# Replacements in a minibinder against a Streptomyces helix-turn-helix domain-containing protein

Target, a Streptomyces helix-turn-helix domain-containing protein: MDTTPTTCRKPRADAARNRARILDTALRHFAECGAGTSLEAIARDAGVGPATLYRHFPTREALLAAALEAPAAELLAGREELRAVEDADEGLRRWLLTLEKYFSTFTGLPAPVLAALTHDDSPLSVSCQELLAVTDEFLAAARERGTARPTVQGRDLFLAALFLAWTEGAPIDGDALPTLRQLIETGYSTR

Starting binder: SNFKAFDYAAKQLIEFLENSGPEENDLFKPYFFSVLKLLHNYAIAKGDLEIKKYVEETIEILKSF

The predicted pose of the binder on its target:
């Protein structure tokens, strides 16, 4: 029992490089193939084994959360300009458009985001709760002006942005998504 | 056309539920009802009886999942 190995694995810069390589590879795969793409294919293209990928990103949701970190930070940083918009209806409209674009970052992203709203332990749930809280703030400002319908909740608007992102496959005439967005706007605004 | 945009989106929602299990359906139904609430508000506000009927029928279909 007294014979102890003289070498102990130390944390190395290789782990940080592996994490970055996995994340860069995942970003390309998510952009090309959507949020549901194969994690095993990502590991292979990143030049790591599956165990190494899972050590850095235990779930698909953890990898998605890491991939969305910069877009989420940009979205949240931009909210200050929208809060300064004099017309609170316009501020809300712009926030919802920005939120829709965020949910369109990767094809298929809306499904794991929706699941995160009901599972507090999802890596996506913290950012989703922050975005919902911001949506509530913009809705409250529009409601103070009397132009938001009283039965509409911030969760309705959050889910509508997700729904619009879900429908990003275009119909033949190309007007369907802008039209649907306008129908939904009439659904929350009296103006 | 407003109907085409809604019809496309409704078909995607129904197809999703058809390919999901009971637990996923219970998770996603409240989401779909929130969106349909907004479209119903539109239909009432504009007096669009065709979309109102279609939204109400879509709600009944979703309840069956």
């Amino acid at each position: 029992m007294d014979t102890t190995p003289t070498t102990c694995r130390k944390p190395r810069a290789d782990a940080a490089r592996n994490r970055a390589r996995i994340l860069d590879t995942a970003l390309r795969h998510f952009a090309e193939c959507g949020a549901g793409t194969s994690l095993e294919a990502i590991a292979r293209d990143a030049g790591v084994g599956p165990a190494t990928l899972y050590r850095h990103f235990p779930t698909r949701e953890a990898l998605l959360a890491a991939a969305l970190e910069a877009p989420a930070a940009e979205l949240l940083a931009g909210r200050e300009e929208l809060r300064a918009v004099e017309d609170a209806d316009e501020g809300l409209r712009r926030w919802l458009l920005t939120l829709e674009k965020y949910f369109s970052t990767f094809t298929g992203l809306p499904a794991p985001v929706l699941a995160a709203l009901t599972h507090d332990d999802s890596p996506l749930s913290v950012s989703c709760q922050e975005l919902l809280a911001v949506t509530d703030e913009f809705l409250a400002a529009a409601r103070e002006r009397g132009t938001a319908r009283p039965t509409v909740q911030g969760r309705d608007l959050f889910l509508a942005a997700l729904f619009l992102a879900w429908t990003e496959g275009a119909p033949i005439d190309g007007d369907a998504l802008p039209t649907l967005r306008q129908l939904i706007e009439t659904g929350y605004s009296t103006r | 056309s407003n109907f085409k945009a809604f019809d496309y989106a409704a078909k995607q929602l129904i197809e999703f539920l058809e390919n999901s299990g009971p637990e996923e359906n219970d998770l996603f139904k409240p989401y779909f009802f929130s969106v349909l609430k907004l479209l119903h508000n539109y239909a009432i506000a504009k007096g669009d009886l065709e979309i109102k009927k279609y939204v109400e029928e879509t709600i009944e279909i979703l309840k069956s999942f």

All structures and outcomes described here are computed, not measured.

## Trial 1: p.Tyr8Phe

Q: Is p.Tyr8Phe an improvement or a regression over the starting binder?

A: Neither; predicted binding is on par. Without its hydroxyl, this ring on the binder's first helix trades target Pro171 for Thr167, Ala170 and Ile172, apparently an even exchange. Binder Tyr8 stays.

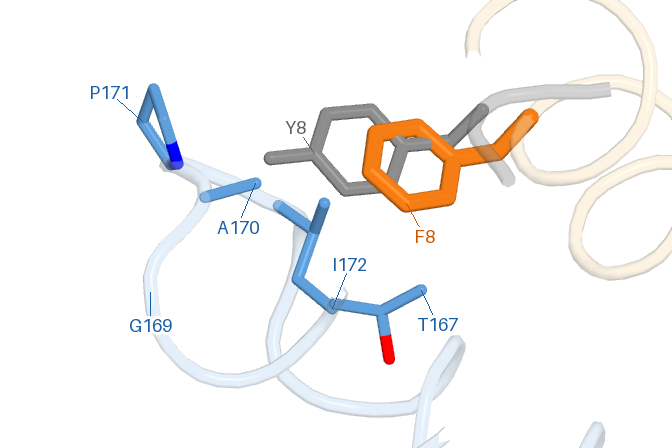
p.Tyr8Phe, with the old side chain gray, the new one orange, and target residues including Thr167, Pro171 and Ile172 blue. Here and below, any dashes link polar atoms that lie close in one sampled model; the text goes by what most predictions agree on, which may be fewer bonds.

## Trial 2: p.Gln12Ser

Q: Should I expect p.Gln12Ser to boost binding?

A: No, expect little change. Glutamine and the shorter serine both reach target Trp166 from the first helix, so that contact seems not to need the amide. The binder keeps Gln12.

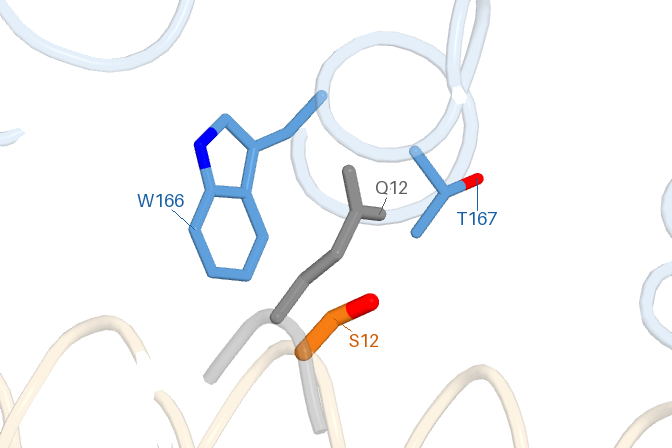
p.Gln12Ser beside target Trp166 and Thr167.

## Trial 3: p.Tyr8Phe/p.Lys46Tyr

Q: Should p.Tyr8Phe/p.Lys46Tyr be avoided?

A: Not necessarily; the pair is predicted to be neutral. Binder Phe8 leaves target Pro171 for Thr167, Ala170, Ile172 and Ala176. On the second helix, Tyr46 rests against target Thr186 as lysine does. Neither replacement is kept.

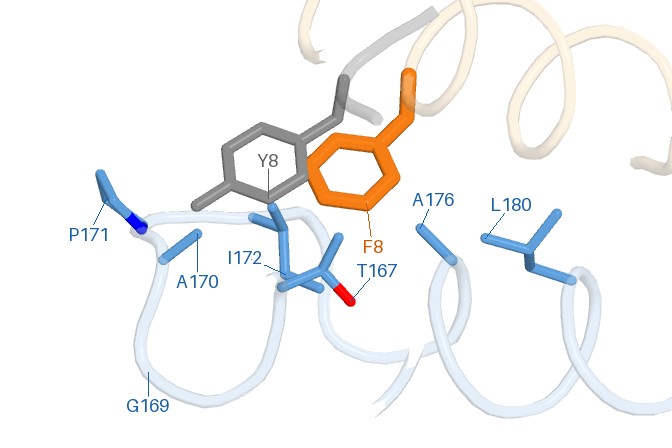
p.Tyr8Phe near target Thr167, Ile172 and Ala176.

## Trial 4: p.Tyr8Gln

Q: Does p.Tyr8Gln favor or disfavor binding?

A: It is predicted to favor binding. Whereas tyrosine leans on target Pro171, glutamine lies against target Ile172 and Asp173 and hydrogen-bonds to the aspartate's backbone and side chain. A flexible amide plausibly suits the polar groups of this loop. This variant becomes the running best.

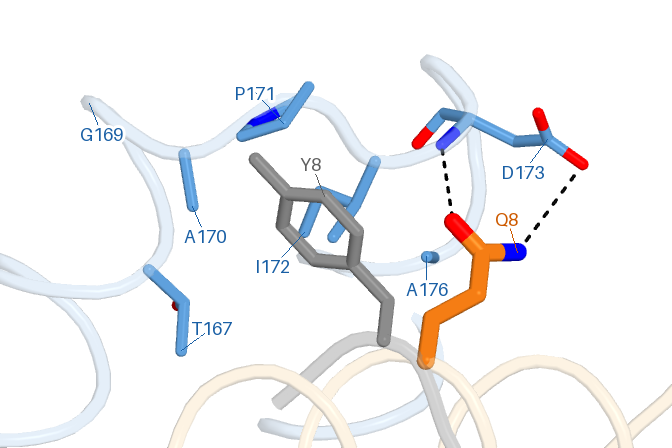
p.Tyr8Gln with target Pro171, Ile172 and Asp173.

## Trial 5: p.Phe6Ala/p.Gln8Phe

Q: Is p.Phe6Ala/p.Gln8Phe an improvement or a regression over the running best?

A: A predicted improvement, and both replacements carry forward. Binder position 6 only grazes the target, at Leu180 before and Leu183 after. Binder Phe8 gives up the hydrogen bonds to target Asp173 for largely nonpolar contact with Thr167, Ala170, Ile172 and Ala176. Since Phe8 alone merely matches tyrosine, removing the nearby ring may matter, but neither replacement can take sole credit.

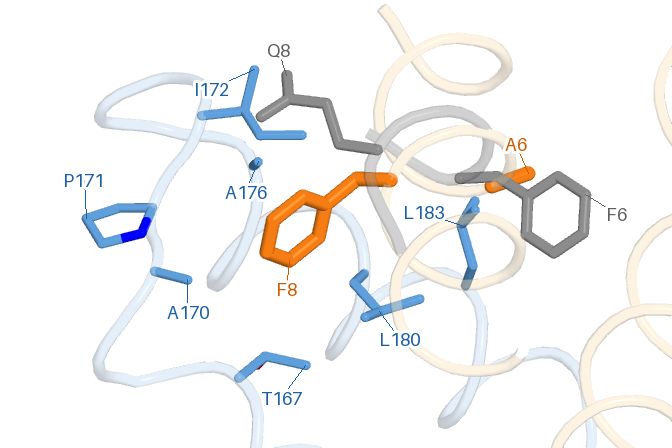
p.Phe6Ala/p.Gln8Phe with target Thr167, Ile172, Ala176, Leu180 and Leu183.

## Trial 6: p.Ala9Leu/p.Tyr42Ala

Q: Should I expect p.Ala9Leu/p.Tyr42Ala to boost binding?

A: No, expect about the same. On the first helix, Leu9 keeps target Leu180 but loses Phe163. On the second, Ala42 still meets target Leu183 and Thr186 without a ring. Enlarging one side chain and shrinking another could have offsetting effects. The pair is set aside.

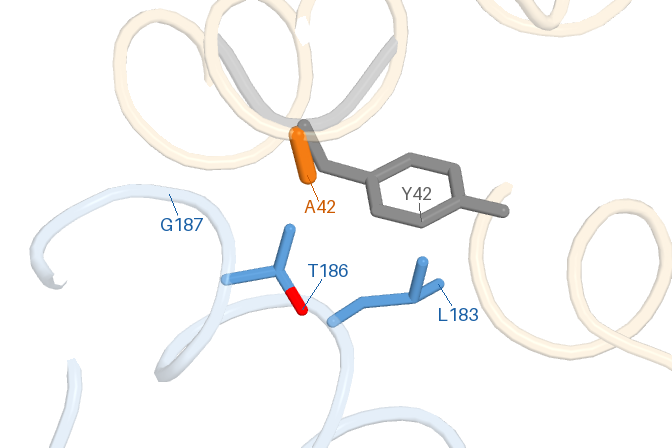
p.Tyr42Ala facing target Leu183, Thr186 and Gly187.

## Trial 7: p.Tyr31Asp

Q: Should p.Tyr31Asp be avoided?

A: Not necessarily; its computed effect is neutral. Tyr31, on the binder's second helix, contacts target Leu114, Leu117, Thr118 and Leu159 and hydrogen-bonds to Arg155. Aspartate retains target Leu114 and Leu159 and forms a salt bridge with Arg155, which may compensate for the lost packing. Tyrosine stays in the running best.

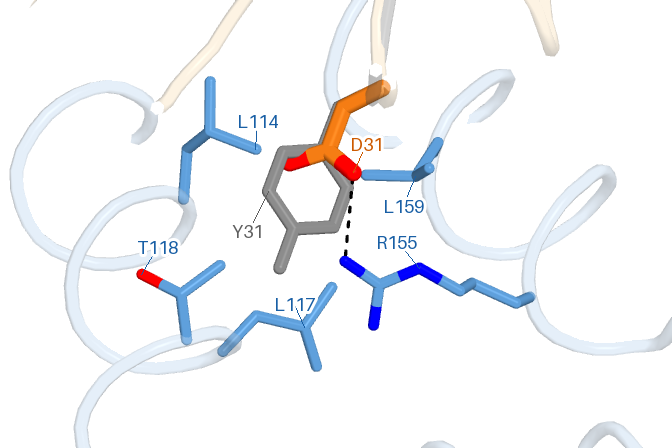
p.Tyr31Asp among target Leu114, Arg155 and Leu159.

## Trial 8: p.Lys4Ile/p.Phe28His

Q: Does p.Lys4Ile/p.Phe28His favor or disfavor binding?

A: It is predicted to do neither. Uncharged Ile4 forfeits the binder's salt bridge to target Asp173, while the more polar His28 keeps target Leu114 but loses Ala115. Those lost contacts appear dispensable here. The running best is unchanged.

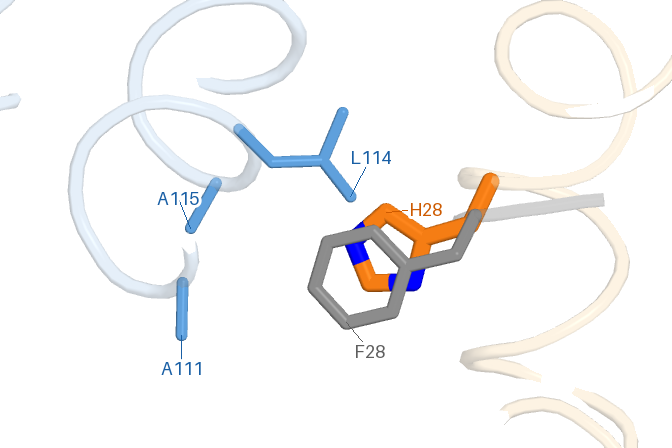
p.Phe28His beside target Ala111, Leu114 and Ala115.

## Trial 9: p.Lys4Arg

Q: Is p.Lys4Arg an improvement or a regression over the running best?

A: Neither; modelled binding is comparable. Both side chains put a positive charge near the start of the first helix and pair with target Asp173, which probably explains the tie. The binder retains Lys4.

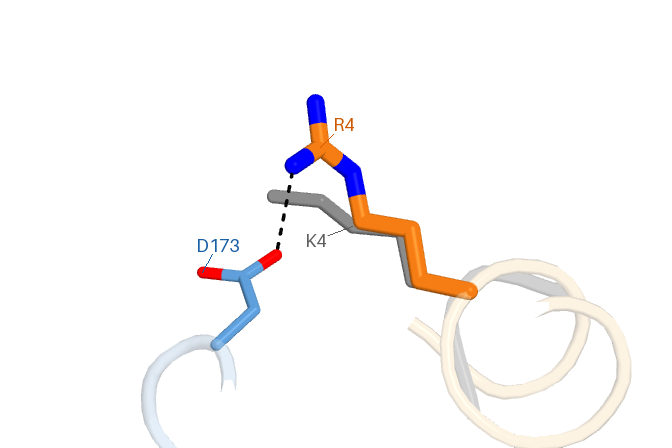
p.Lys4Arg opposite target Asp173.

## Trial 10: p.Val35Arg

Q: Should I expect p.Val35Arg to boost binding?

A: No, expect a steep decline. Val35, midway along the binder's second helix, sits against target Phe163. The arginine variant cannot be placed reliably on the target, so its contacts are unknown. A long, charged side chain is probably hard to bury in this nonpolar spot. Valine stays.

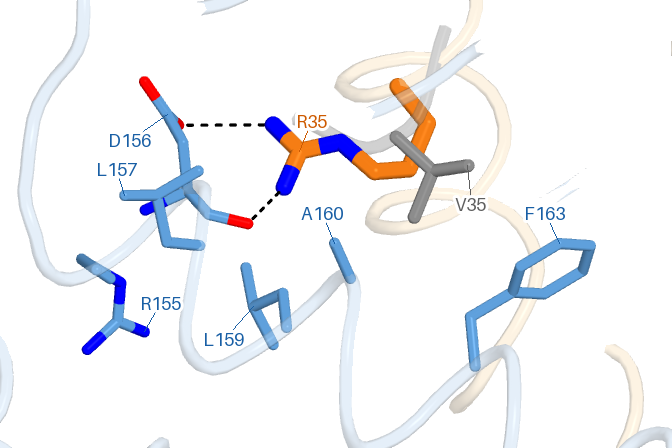
p.Val35Arg with target Asp156, Ala160 and Phe163.

## Trial 11: p.Val35Tyr

Q: Should p.Val35Tyr be avoided?

A: Yes, predicted binding drops. Tyrosine keeps valine's contact with target Phe163 and adds Leu180 and Ile184. However, binder Phe8 and Gln12 both lose target Thr167, and Gln12 also loses target Phe163. The bulky ring may nudge the first helix aside or bury its hydroxyl unfavorably. The replacement is dropped.

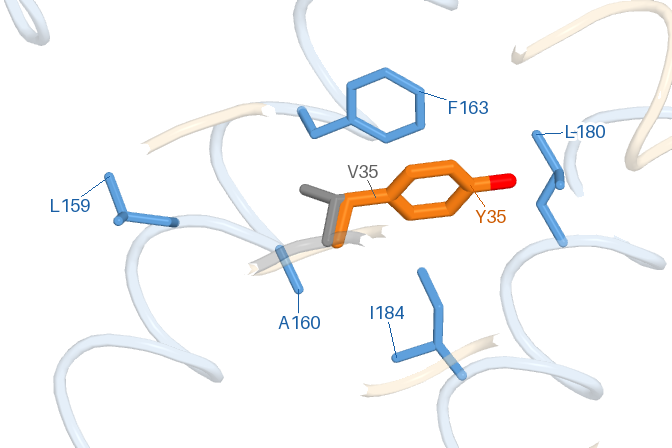
p.Val35Tyr among target Phe163, Leu180 and Ile184.

## Trial 12: p.Leu27Ser/p.Lys37Ile

Q: Does p.Leu27Ser/p.Lys37Ile favor or disfavor binding?

A: Neither, by prediction. On the second helix, Ser27 touches target Thr118 as leucine does. Binder Ile37 finds no lasting partner, surrendering lysine's salt bridge to target Asp156 and hydrogen bond to the Thr151 backbone. Competition from water may limit what those bonds are worth. The pair is not kept.

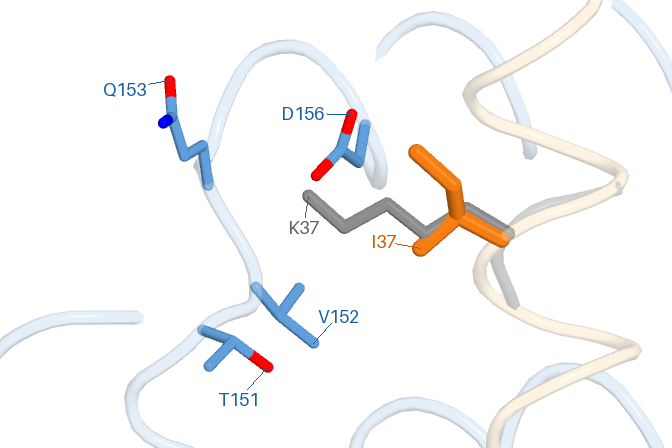
p.Lys37Ile near target Thr151 and Asp156.

## Trial 13: p.Phe16Lys

Q: Is p.Phe16Lys an improvement or a regression over the running best?

A: Neither; computed binding is level. Both residues lie against target Trp166 from the first helix, with lysine's hydrocarbon stem perhaps standing in for the ring. Binder Phe16 remains.

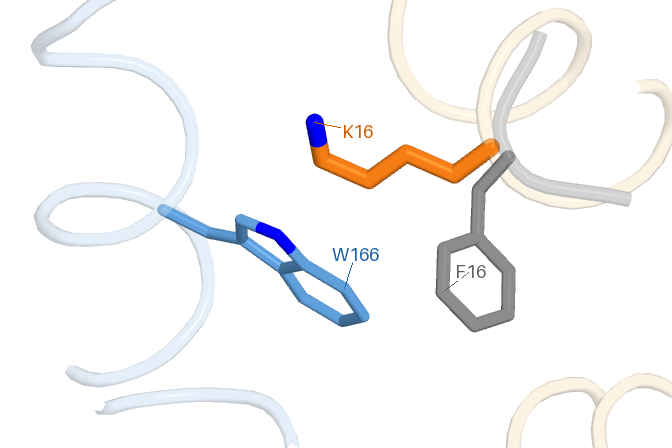
p.Phe16Lys beside target Trp166.

## Trial 14: p.Phe28Tyr

Q: Should I expect p.Phe28Tyr to boost binding?

A: No, expect no real change. Either ring on the second helix covers target Leu114 and Ala115, and the added hydroxyl gains no hydrogen bond to the target. The binder keeps Phe28.

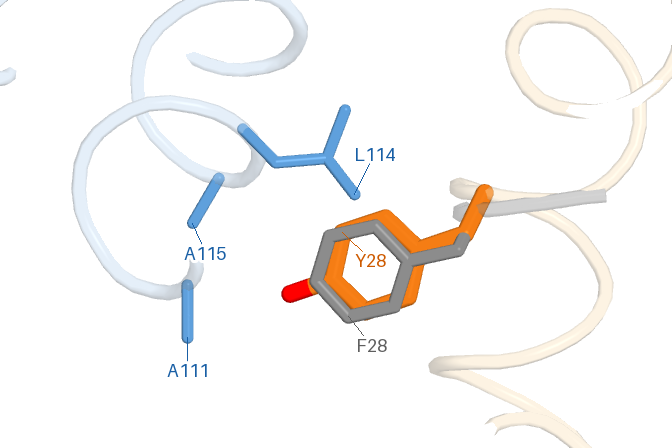
p.Phe28Tyr facing target Ala111, Leu114 and Ala115.

## Trial 15: p.Ala45Gln

Q: Should p.Ala45Gln be avoided?

A: Not necessarily; it is modelled as neutral. Late in the second helix, alanine hardly reaches target Arg149, whereas glutamine rests on it and forms a hydrogen bond. Ordering a flexible side chain, or contacts lost by binder Gln12 and Leu38, may cancel the benefit. Alanine stays.

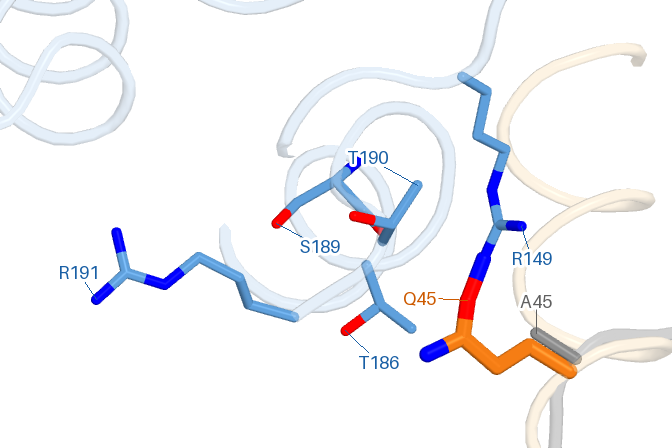
p.Ala45Gln near target Arg149 and Thr186.

## Trial 16: p.Tyr31Met

Q: Does p.Tyr31Met favor or disfavor binding?

A: It is predicted to favor binding. Methionine gives up target Leu117, Thr118 and the hydrogen bond to Arg155, keeps Leu114 and Leu159, and gains Leu162, Phe163 and Trp166. Its flexible, nonpolar chain probably fits this hydrophobic patch more closely than tyrosine or aspartate. Nearby, binder Leu27 shifts from target Thr118 to Ala111 and Leu114. The replacement is kept.

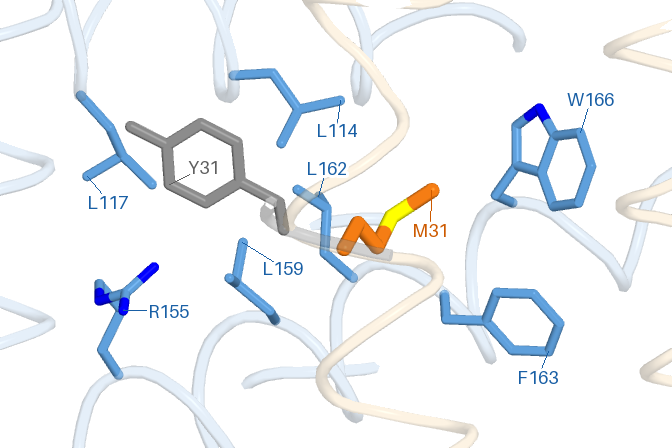
p.Tyr31Met among target Leu114, Leu159, Leu162, Phe163 and Trp166.

## What this target wants from a binder

The best design overall, p.Phe6Ala/p.Tyr8Phe/p.Tyr31Met, is predicted to bind far better than the start and has a confidently modelled interface.

Its sequence: SNFKAADFAAKQLIEFLENSGPEENDLFKPMFFSVLKLLHNYAIAKGDLEIKKYVEETIEILKSF

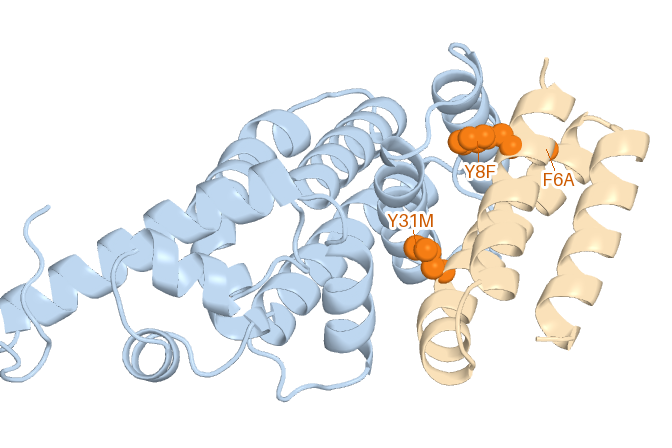
The final complex, with the target pale blue, the binder pale orange, and side chains that differ from the start as orange spheres.

The predictions favor a well-fitted nonpolar face against target Leu114, Leu159, Phe163, Trp166 and Leu180. At its center, the binder does best with flexible methionine at 31 and compact valine at 35. Position 8 can use glutamine to hydrogen-bond with target Asp173, although phenylalanine there together with alanine at 6 fares better still.

Binder Ser34, Leu38 and Asn41 also line the interface but are untested. Positions 4, 12, 16, 28 and 45 each tolerate a single replacement, while 9, 27, 37, 42 and 46 tolerate those tried in pairs.

The predictions argue against tyrosine and especially arginine at binder position 35, which suggests avoiding bulk and charge beside target Phe163. Elsewhere, an added hydrogen bond or salt bridge does not by itself ensure stronger predicted binding.